Fitting a nanobody to the strands and loops of ThiS

A binder at this site on ThiS, a bacterial thiamine biosynthesis protein, faced a mixed chemical problem. Small nonpolar side chains on the target's strands lay among loops and a short helix carrying polar and charged groups. Covering the former can be favorable, but burying the latter costs them their water unless the binder supplies a partner. All structures and outcomes here were computed predictions, and none was measured in a lab.

Target sequence: MRVIVNGEQREVSAASVDALLAELDYEGSHFAIALNYDVVPKSRWAETRLKAGDEIEIITPRQGG

Starting nanobody: QVQLQESGGGLVQPGGSLRLSCAASGDVDSLEILGWYRQSPGKQRELVATILLGPGLDHVYSVKGRFTISRENAKNAWYLQMNSLKPEDTGVYYCHALDNDDEQSWGQGTQVTVSS

Numbering runs sequentially along each chain, without an antibody scheme, and every substitution was in the binder. Each trial was built on the current lead, initially the starting design, and its substitutions were carried forward only if they improved the prediction.

Trial 1 combined Ile33Tyr in CDR1 with Leu53Ile in CDR2. Ile33 had rested on target Ala32, while Leu53 only grazed target His30. With this pair, predicted binding weakened sharply. Tyr33 lay against target Val39 and Pro41 instead, and Ile53 found no lasting partner. Binder His59 picked up target His30, but binder Leu52 lost target His30 and Ile59, and binder Asp102 lost its hydrogen bond to the target's Lys42 backbone. The bulky ring may have shifted the interface, though neither substitution was isolated.

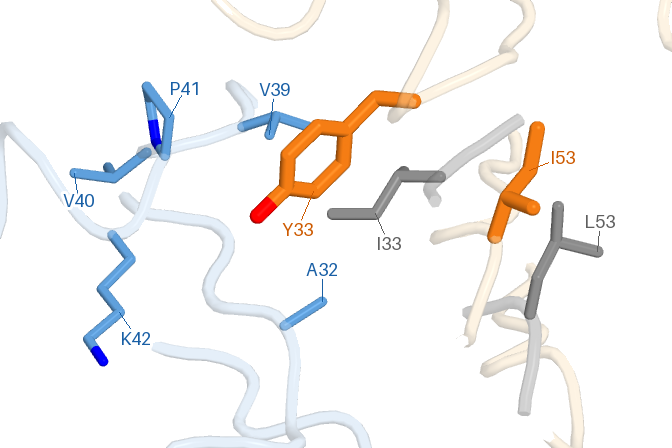
Ile33Tyr and Leu53Ile with target Ala32, Val39 and Pro41, showing old side chains in gray, new ones in orange and target residues in blue. These views use one predicted model apiece and draw its polar contacts as dashes; the description keeps to bonds found in a majority of the models.

Trial 2 made Asp102Ser in CDR3. The aspartate had sat against target Pro41, Lys42 and Ser43, hydrogen bonding to the backbone of the last two and to the Ser43 side chain. The binding prediction was a large loss, and the complex could not be placed reliably. A carboxylate suits the exposed backbone NH groups at the start of a helix, and in this design the shorter, neutral serine apparently could not replace it.

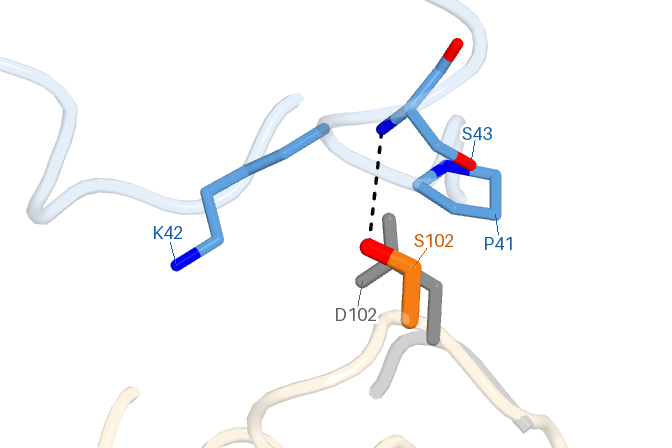
Asp102Ser with target Pro41, Lys42 and Ser43.

Trial 3 paired Leu53Ile with Leu98Ser in CDR3. Leu53 had brushed target His30, and Leu98 had covered target Pro41. Afterward, the binder was predicted to hold on far more loosely than the current lead, with no dependable binding geometry. Serine offers little nonpolar surface to a proline ring, which could explain this, although Leu53Ile may have contributed.

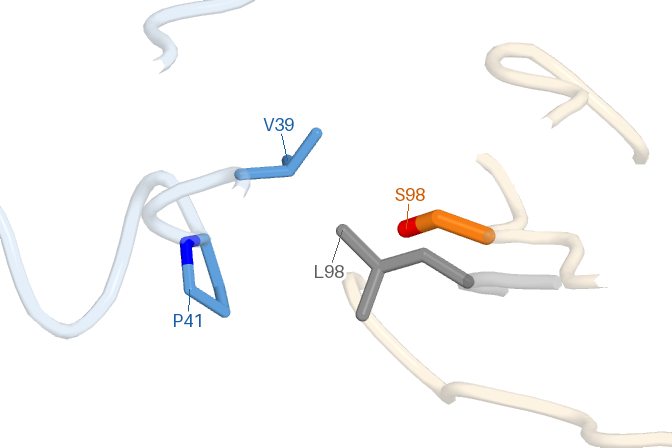
Leu98Ser with target Val39 and Pro41.

Trial 4 tried Leu52Phe in CDR2, where the leucine had nestled among target His30, Phe31, Ala32 and Ile59. With phenylalanine in place, the binder badly underperformed the current lead in the prediction, and its position became uncertain. The residue was still hydrophobic, so the likely problem was fitting a larger, flat ring into a space suited to leucine.

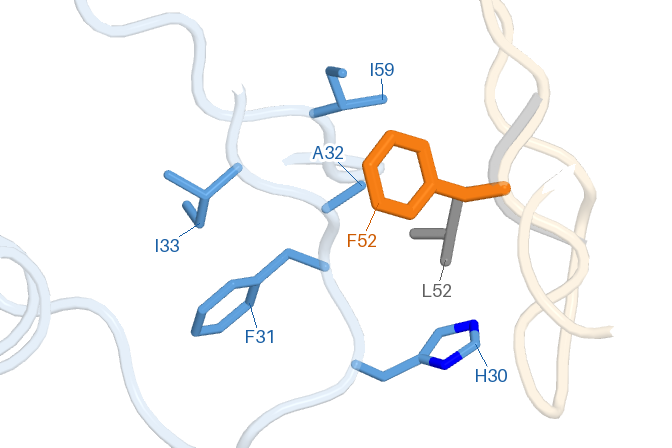
Leu52Phe laid onto the earlier design's pose, with target His30, Phe31, Ala32 and Ile59.

Trial 5 made His59Phe in CDR2. The histidine had leaned on target Thr60 and Pro61. With this substitution, predicted binding held steady. Phenylalanine touched the same residues, and binder Glu46 gained a contact with target Tyr37. One ring seemed to serve about as well as the other, so the histidine stayed.

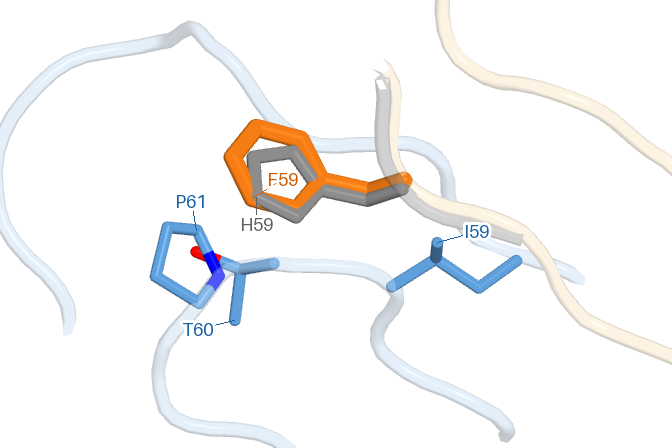
His59Phe with target Ile59, Thr60 and Pro61.

Trial 6 introduced Asp102Phe, replacing the aspartate that touched target Pro41 and hydrogen bonded to target Lys42 and Ser43. The computed verdict was a large loss, with no trustworthy arrangement of the chains. A phenyl ring cannot take over those hydrogen bonds, and it probably crowded a polar spot as well.

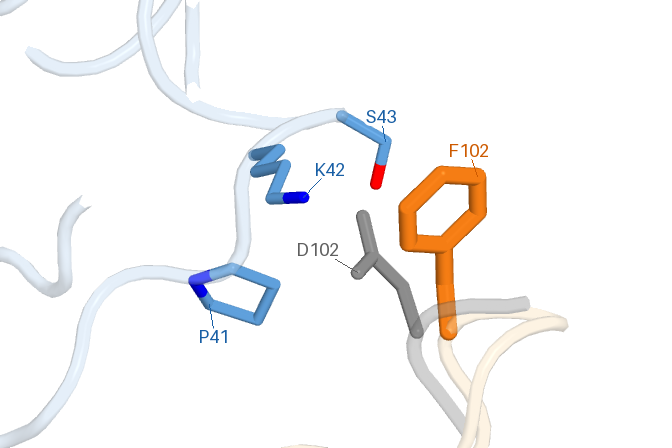
Asp102Phe overlaid on the earlier design's pose, with target Pro41, Lys42 and Ser43.

Trial 7 made His96Phe in CDR3, where the histidine had contacted target Val39. After this substitution, the binder was expected to hold on about as tightly as the current lead. Phenylalanine met the same valine, suggesting that the ring's surface mattered more here than its polarity.

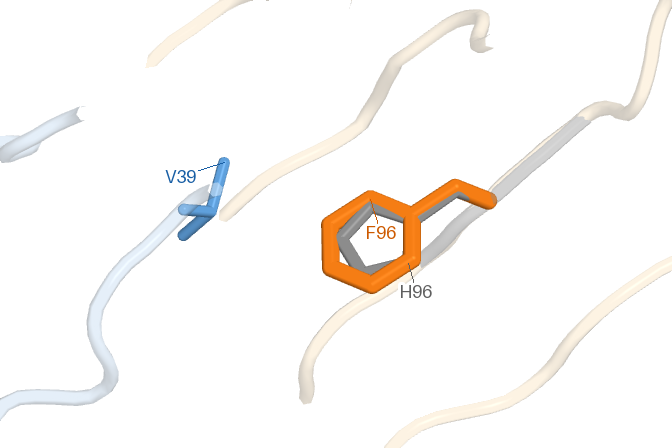
His96Phe with target Val39.

Trial 8 combined Thr50Tyr in CDR2 with His96Arg. Thr50 had only just reached target Ile59, and His96 had lain on target Val39. With both in place, the modelled binder fell far short of the current lead and had no well-defined position. Tyrosine may have been too large, or arginine may have put a charge against a nonpolar surface, and the pairing could not separate these explanations.

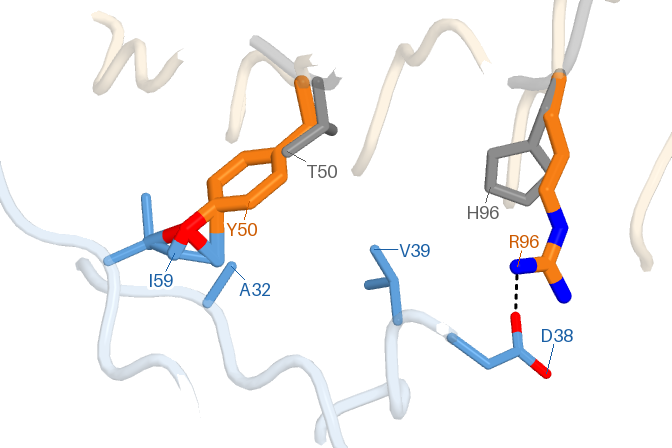
Thr50Tyr and His96Arg with target Ala32, Asp38, Val39 and Ile59.

Trial 9 made Gln104Glu at a CDR3 position with no persistent target contact. Predicted binding stayed about level. The glutamate found no partner either, so its added charge presumably remained in solvent.

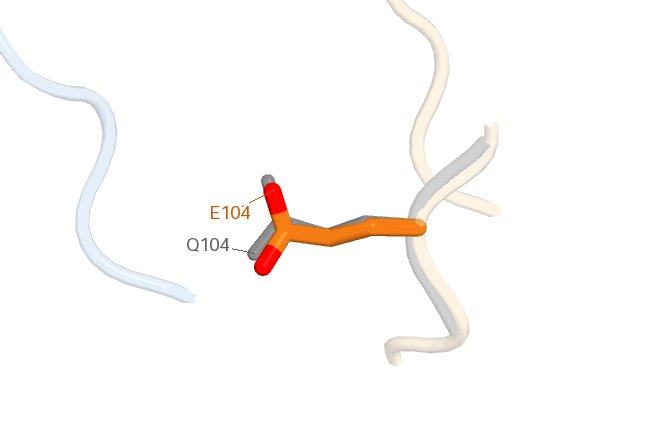
Gln104Glu, with no target residue close enough to be drawn.

Trial 10 tried Leu98Trp, changing the leucine that covered target Pro41. The prediction was a heavy loss of binding, and no reliable complex emerged. Aromatic rings often pack well on proline, but the indole was probably too big for this space. Together with the serine variant, that suggested a need for a medium-sized nonpolar side chain.

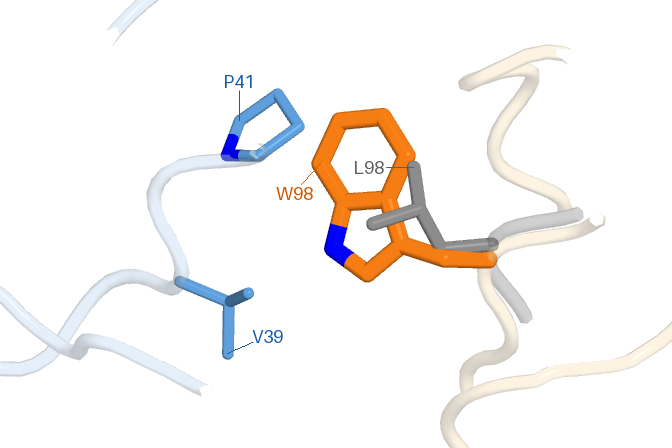
Leu98Trp with target Val39 and Pro41.

Trial 11 paired Ile33Asn with Leu52Lys. Both original residues had touched target Ala32, and Leu52 had also met target His30, Phe31 and Ile59. After these substitutions, the predicted hold was much looser than the current lead's, and the binder's placement was uncertain. An amide and a charge would be costly to bury on this largely nonpolar patch, though their shares of the loss were unknown.

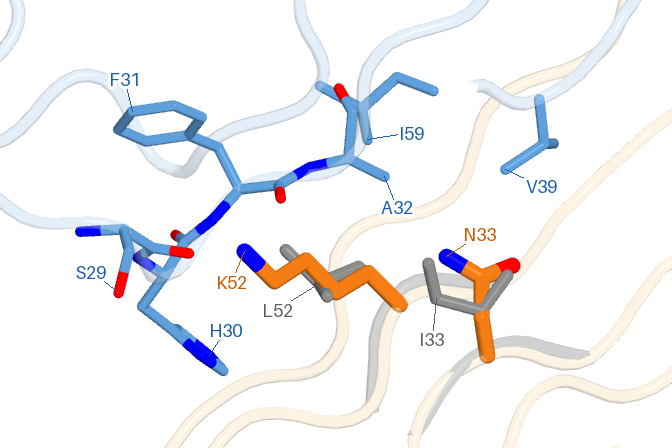
Ile33Asn and Leu52Lys laid onto the earlier design's pose, with target His30, Phe31, Ala32 and Ile59.

Trial 12 made Thr50Leu, replacing the threonine that skimmed target Ile59. With leucine in place, the binder was predicted to outperform the current lead. Leu50 packed against target Ala32, joining binder Ile33 and Leu52 there. Alanine's small side chain leaves room above the strand, and leucine plausibly filled it without the bulk of a tyrosine. Thr50Leu was carried forward.

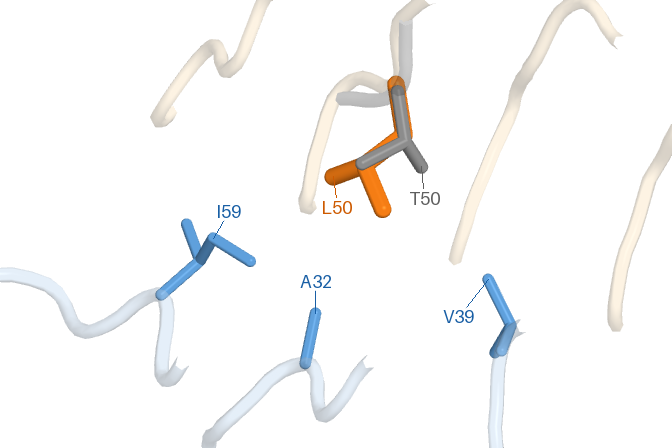
Thr50Leu with target Ala32, Val39 and Ile59.

Trial 13 introduced Asp102Tyr at the aspartate that contacted target Pro41 and hydrogen bonded to target Lys42 and Ser43. With this substitution, predicted binding weakened. Tyrosine still lay against Lys42 and Ser43, but the hydrogen bonds and the proline contact were gone, as was a salt bridge from binder Glu32 to target Lys42. Packing by a ring apparently could not repay those polar interactions.

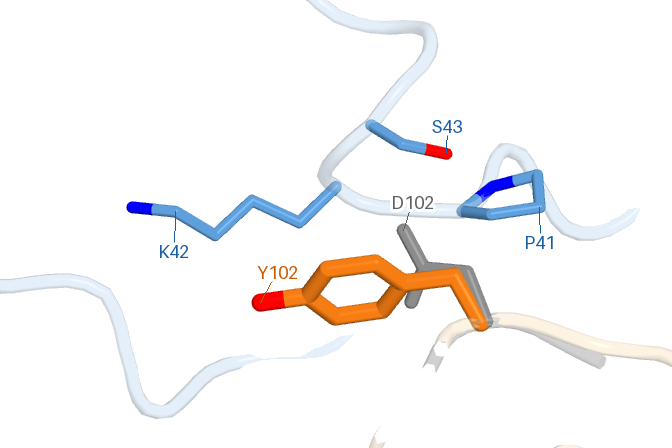
Asp102Tyr with target Pro41, Lys42 and Ser43.

Trial 14 combined Leu50Tyr with Leu52Phe. Both leucines had packed on target Ala32, with Leu52 also reaching target His30, Phe31 and Ile59. The computed result was a large loss, with no credible docked structure. The rings probably overfilled the patch, but Leu52Phe had already been damaging alone, so this said little about tyrosine itself.

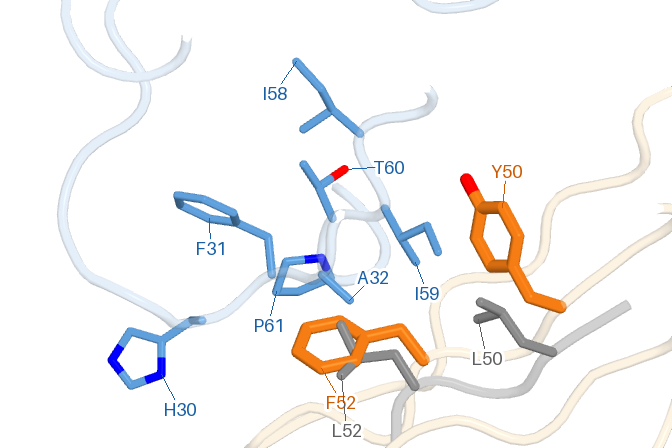
Leu50Tyr and Leu52Phe with target His30, Phe31, Ala32 and Ile59.

Trial 15 made His59Ser. In the current lead, the histidine packed on target Thr60 and Pro61 and also hydrogen bonded to their backbone. After the substitution, the binder was predicted to hold on more tightly. Serine hydrogen bonded to the backbone of target Thr60 and Arg62. Since exchanging one ring for another had changed little, the gain may have come from a small hydroxyl letting CDR2 settle closer to this target loop. His59Ser joined Thr50Leu in the current lead.

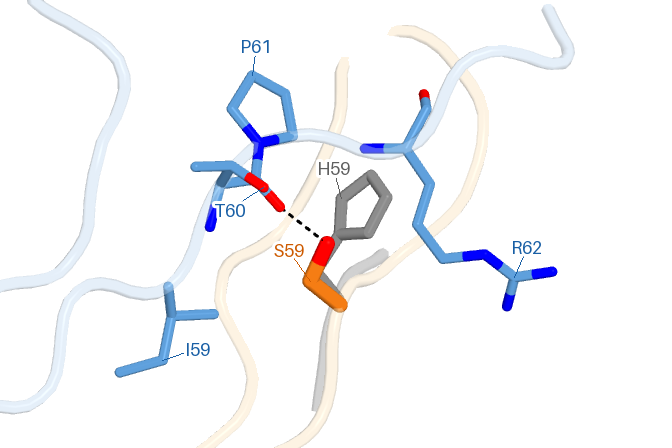
His59Ser with target Thr60, Pro61 and Arg62.

Trial 16 paired Leu53Val with Ser59Glu. Leu53 by then made a hydrogen bond to target His30 through its own backbone, and Ser59 bonded to the backbone of target Thr60 and Arg62. With both in place, the binder underperformed the current lead in the prediction. Valine kept the His30 bond. Glutamate packed along target Thr60, Pro61 and Arg62 and retained the Arg62 backbone bond, but lost the one to Thr60 and formed no salt bridge. That made glutamate the likelier cause, without clearing valine.

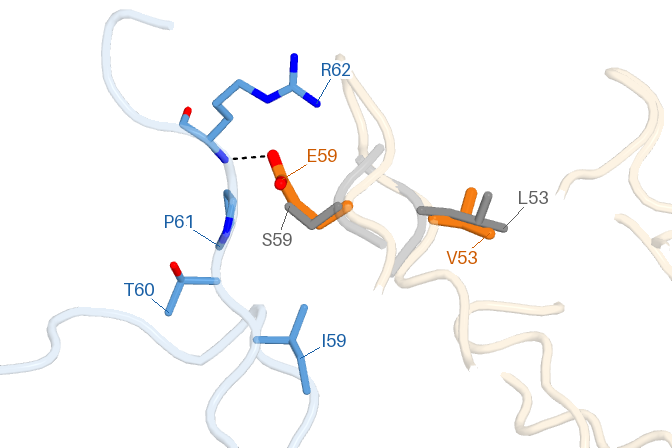
Leu53Val and Ser59Glu with target Thr60, Pro61 and Arg62.

Trial 17 combined Glu32Leu in CDR1 with Asp102Ser. Glu32 now made only glancing contact with target His30 and Lys42, while Asp102 still touched target Pro41 and hydrogen bonded to target Lys42 and Ser43. With this pair, predicted binding improved. Leu32 packed on target His30, Ser102 kept contact with target Ser43 and a hydrogen bond to its backbone, and binder Gln104 reached target Pro41.

Asp102Ser alone had been very costly in the starting design, so context evidently mattered. The new leucine contact or the earlier CDR2 substitutions may have made the aspartate dispensable, but neither member of the pair could be credited alone. Both were carried forward.

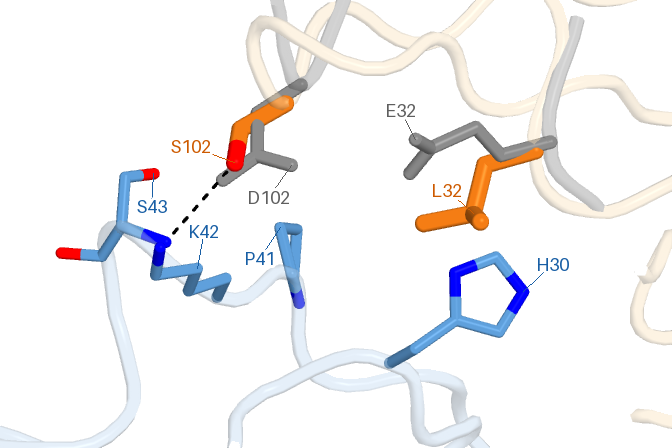
Glu32Leu and Asp102Ser with target His30, Pro41, Lys42 and Ser43.

Trial 18 made Asp58Lys in CDR2, where the aspartate's backbone had hydrogen bonded to target Arg62. The binding prediction was a large loss. Lys58 scarcely reached the arginine, and the bond disappeared. Lysine has the same backbone atoms, so the likely cause was indirect, with repulsion between the positive charges or a change in loop shape pulling the partners apart.

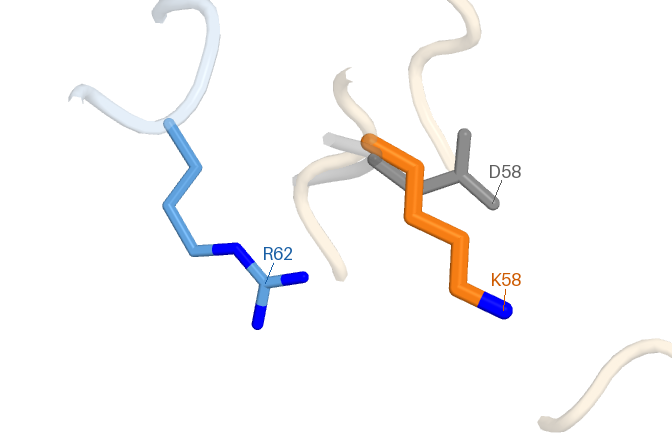
Asp58Lys with target Arg62.

Trial 19 tried Leu52Arg. The leucine's contacts now spanned target His30, Phe31, Ala32, Ile59, Thr60 and Pro61. After this substitution, the binder was predicted to hold on far more loosely than the current lead, and it could not be positioned with confidence. A long, charged side chain presumably suited this snug, mostly nonpolar space no better than the other replacements had.

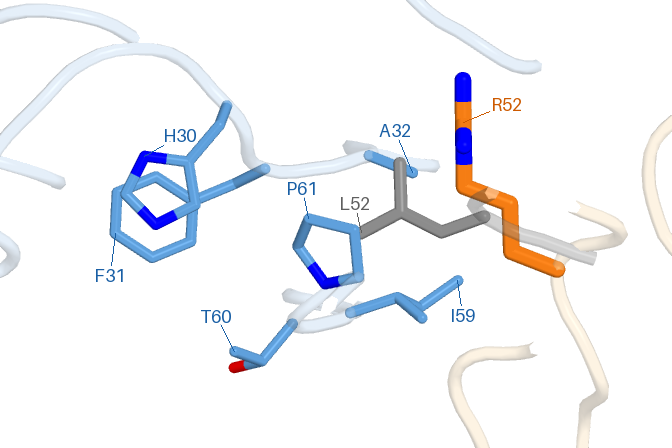
Leu52Arg with target His30, Phe31, Ala32, Ile59, Thr60 and Pro61.

The best design overall came from trial 17 and carried Glu32Leu, Thr50Leu, His59Ser and Asp102Ser. Its predicted binding was far better than the starting design's, and its interface was modelled with confidence.

Final nanobody: QVQLQESGGGLVQPGGSLRLSCAASGDVDSLLILGWYRQSPGKQRELVALILLGPGLDSVYSVKGRFTISRENAKNAWYLQMNSLKPEDTGVYYCHALDNDSEQSWGQGTQVTVSS

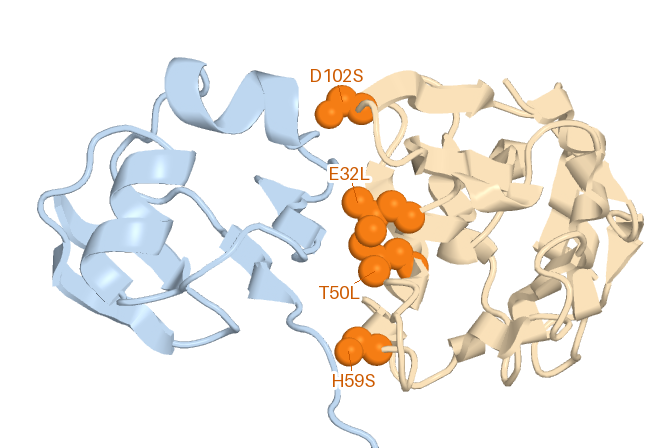
The whole final complex, with the target in pale blue, the binder in pale orange and side chains that differ from the start as orange spheres.

The predictions favored medium-sized aliphatic side chains over the target's nonpolar surface: binder Ile33, Leu50 and Leu52 around target Ala32, and binder Leu98 on target Pro41. Binder Leu32 on target His30 fitted this pattern, though it was never tried alone. Over target Val39, either histidine or phenylalanine served at binder position 96. In the framework, binder Tyr37, Leu47 and Val63 held the target's Tyr37 to Val39 stretch and binder Tyr61 lay on target Glu57 and Ile59, but these were never varied.

At the polar edges, the predictions favored compact hydrogen bonding groups: binder Ser59 along the target's Thr60 to Arg62 backbone, binder Asp58 beside target Arg62, and aspartate at binder position 102 facing target Ser43, with serine working there only in the later combination. They argued against large rings at binder positions 52, 98 and 102, charged or polar replacements on the Ala32 patch, and lysine next to target Arg62.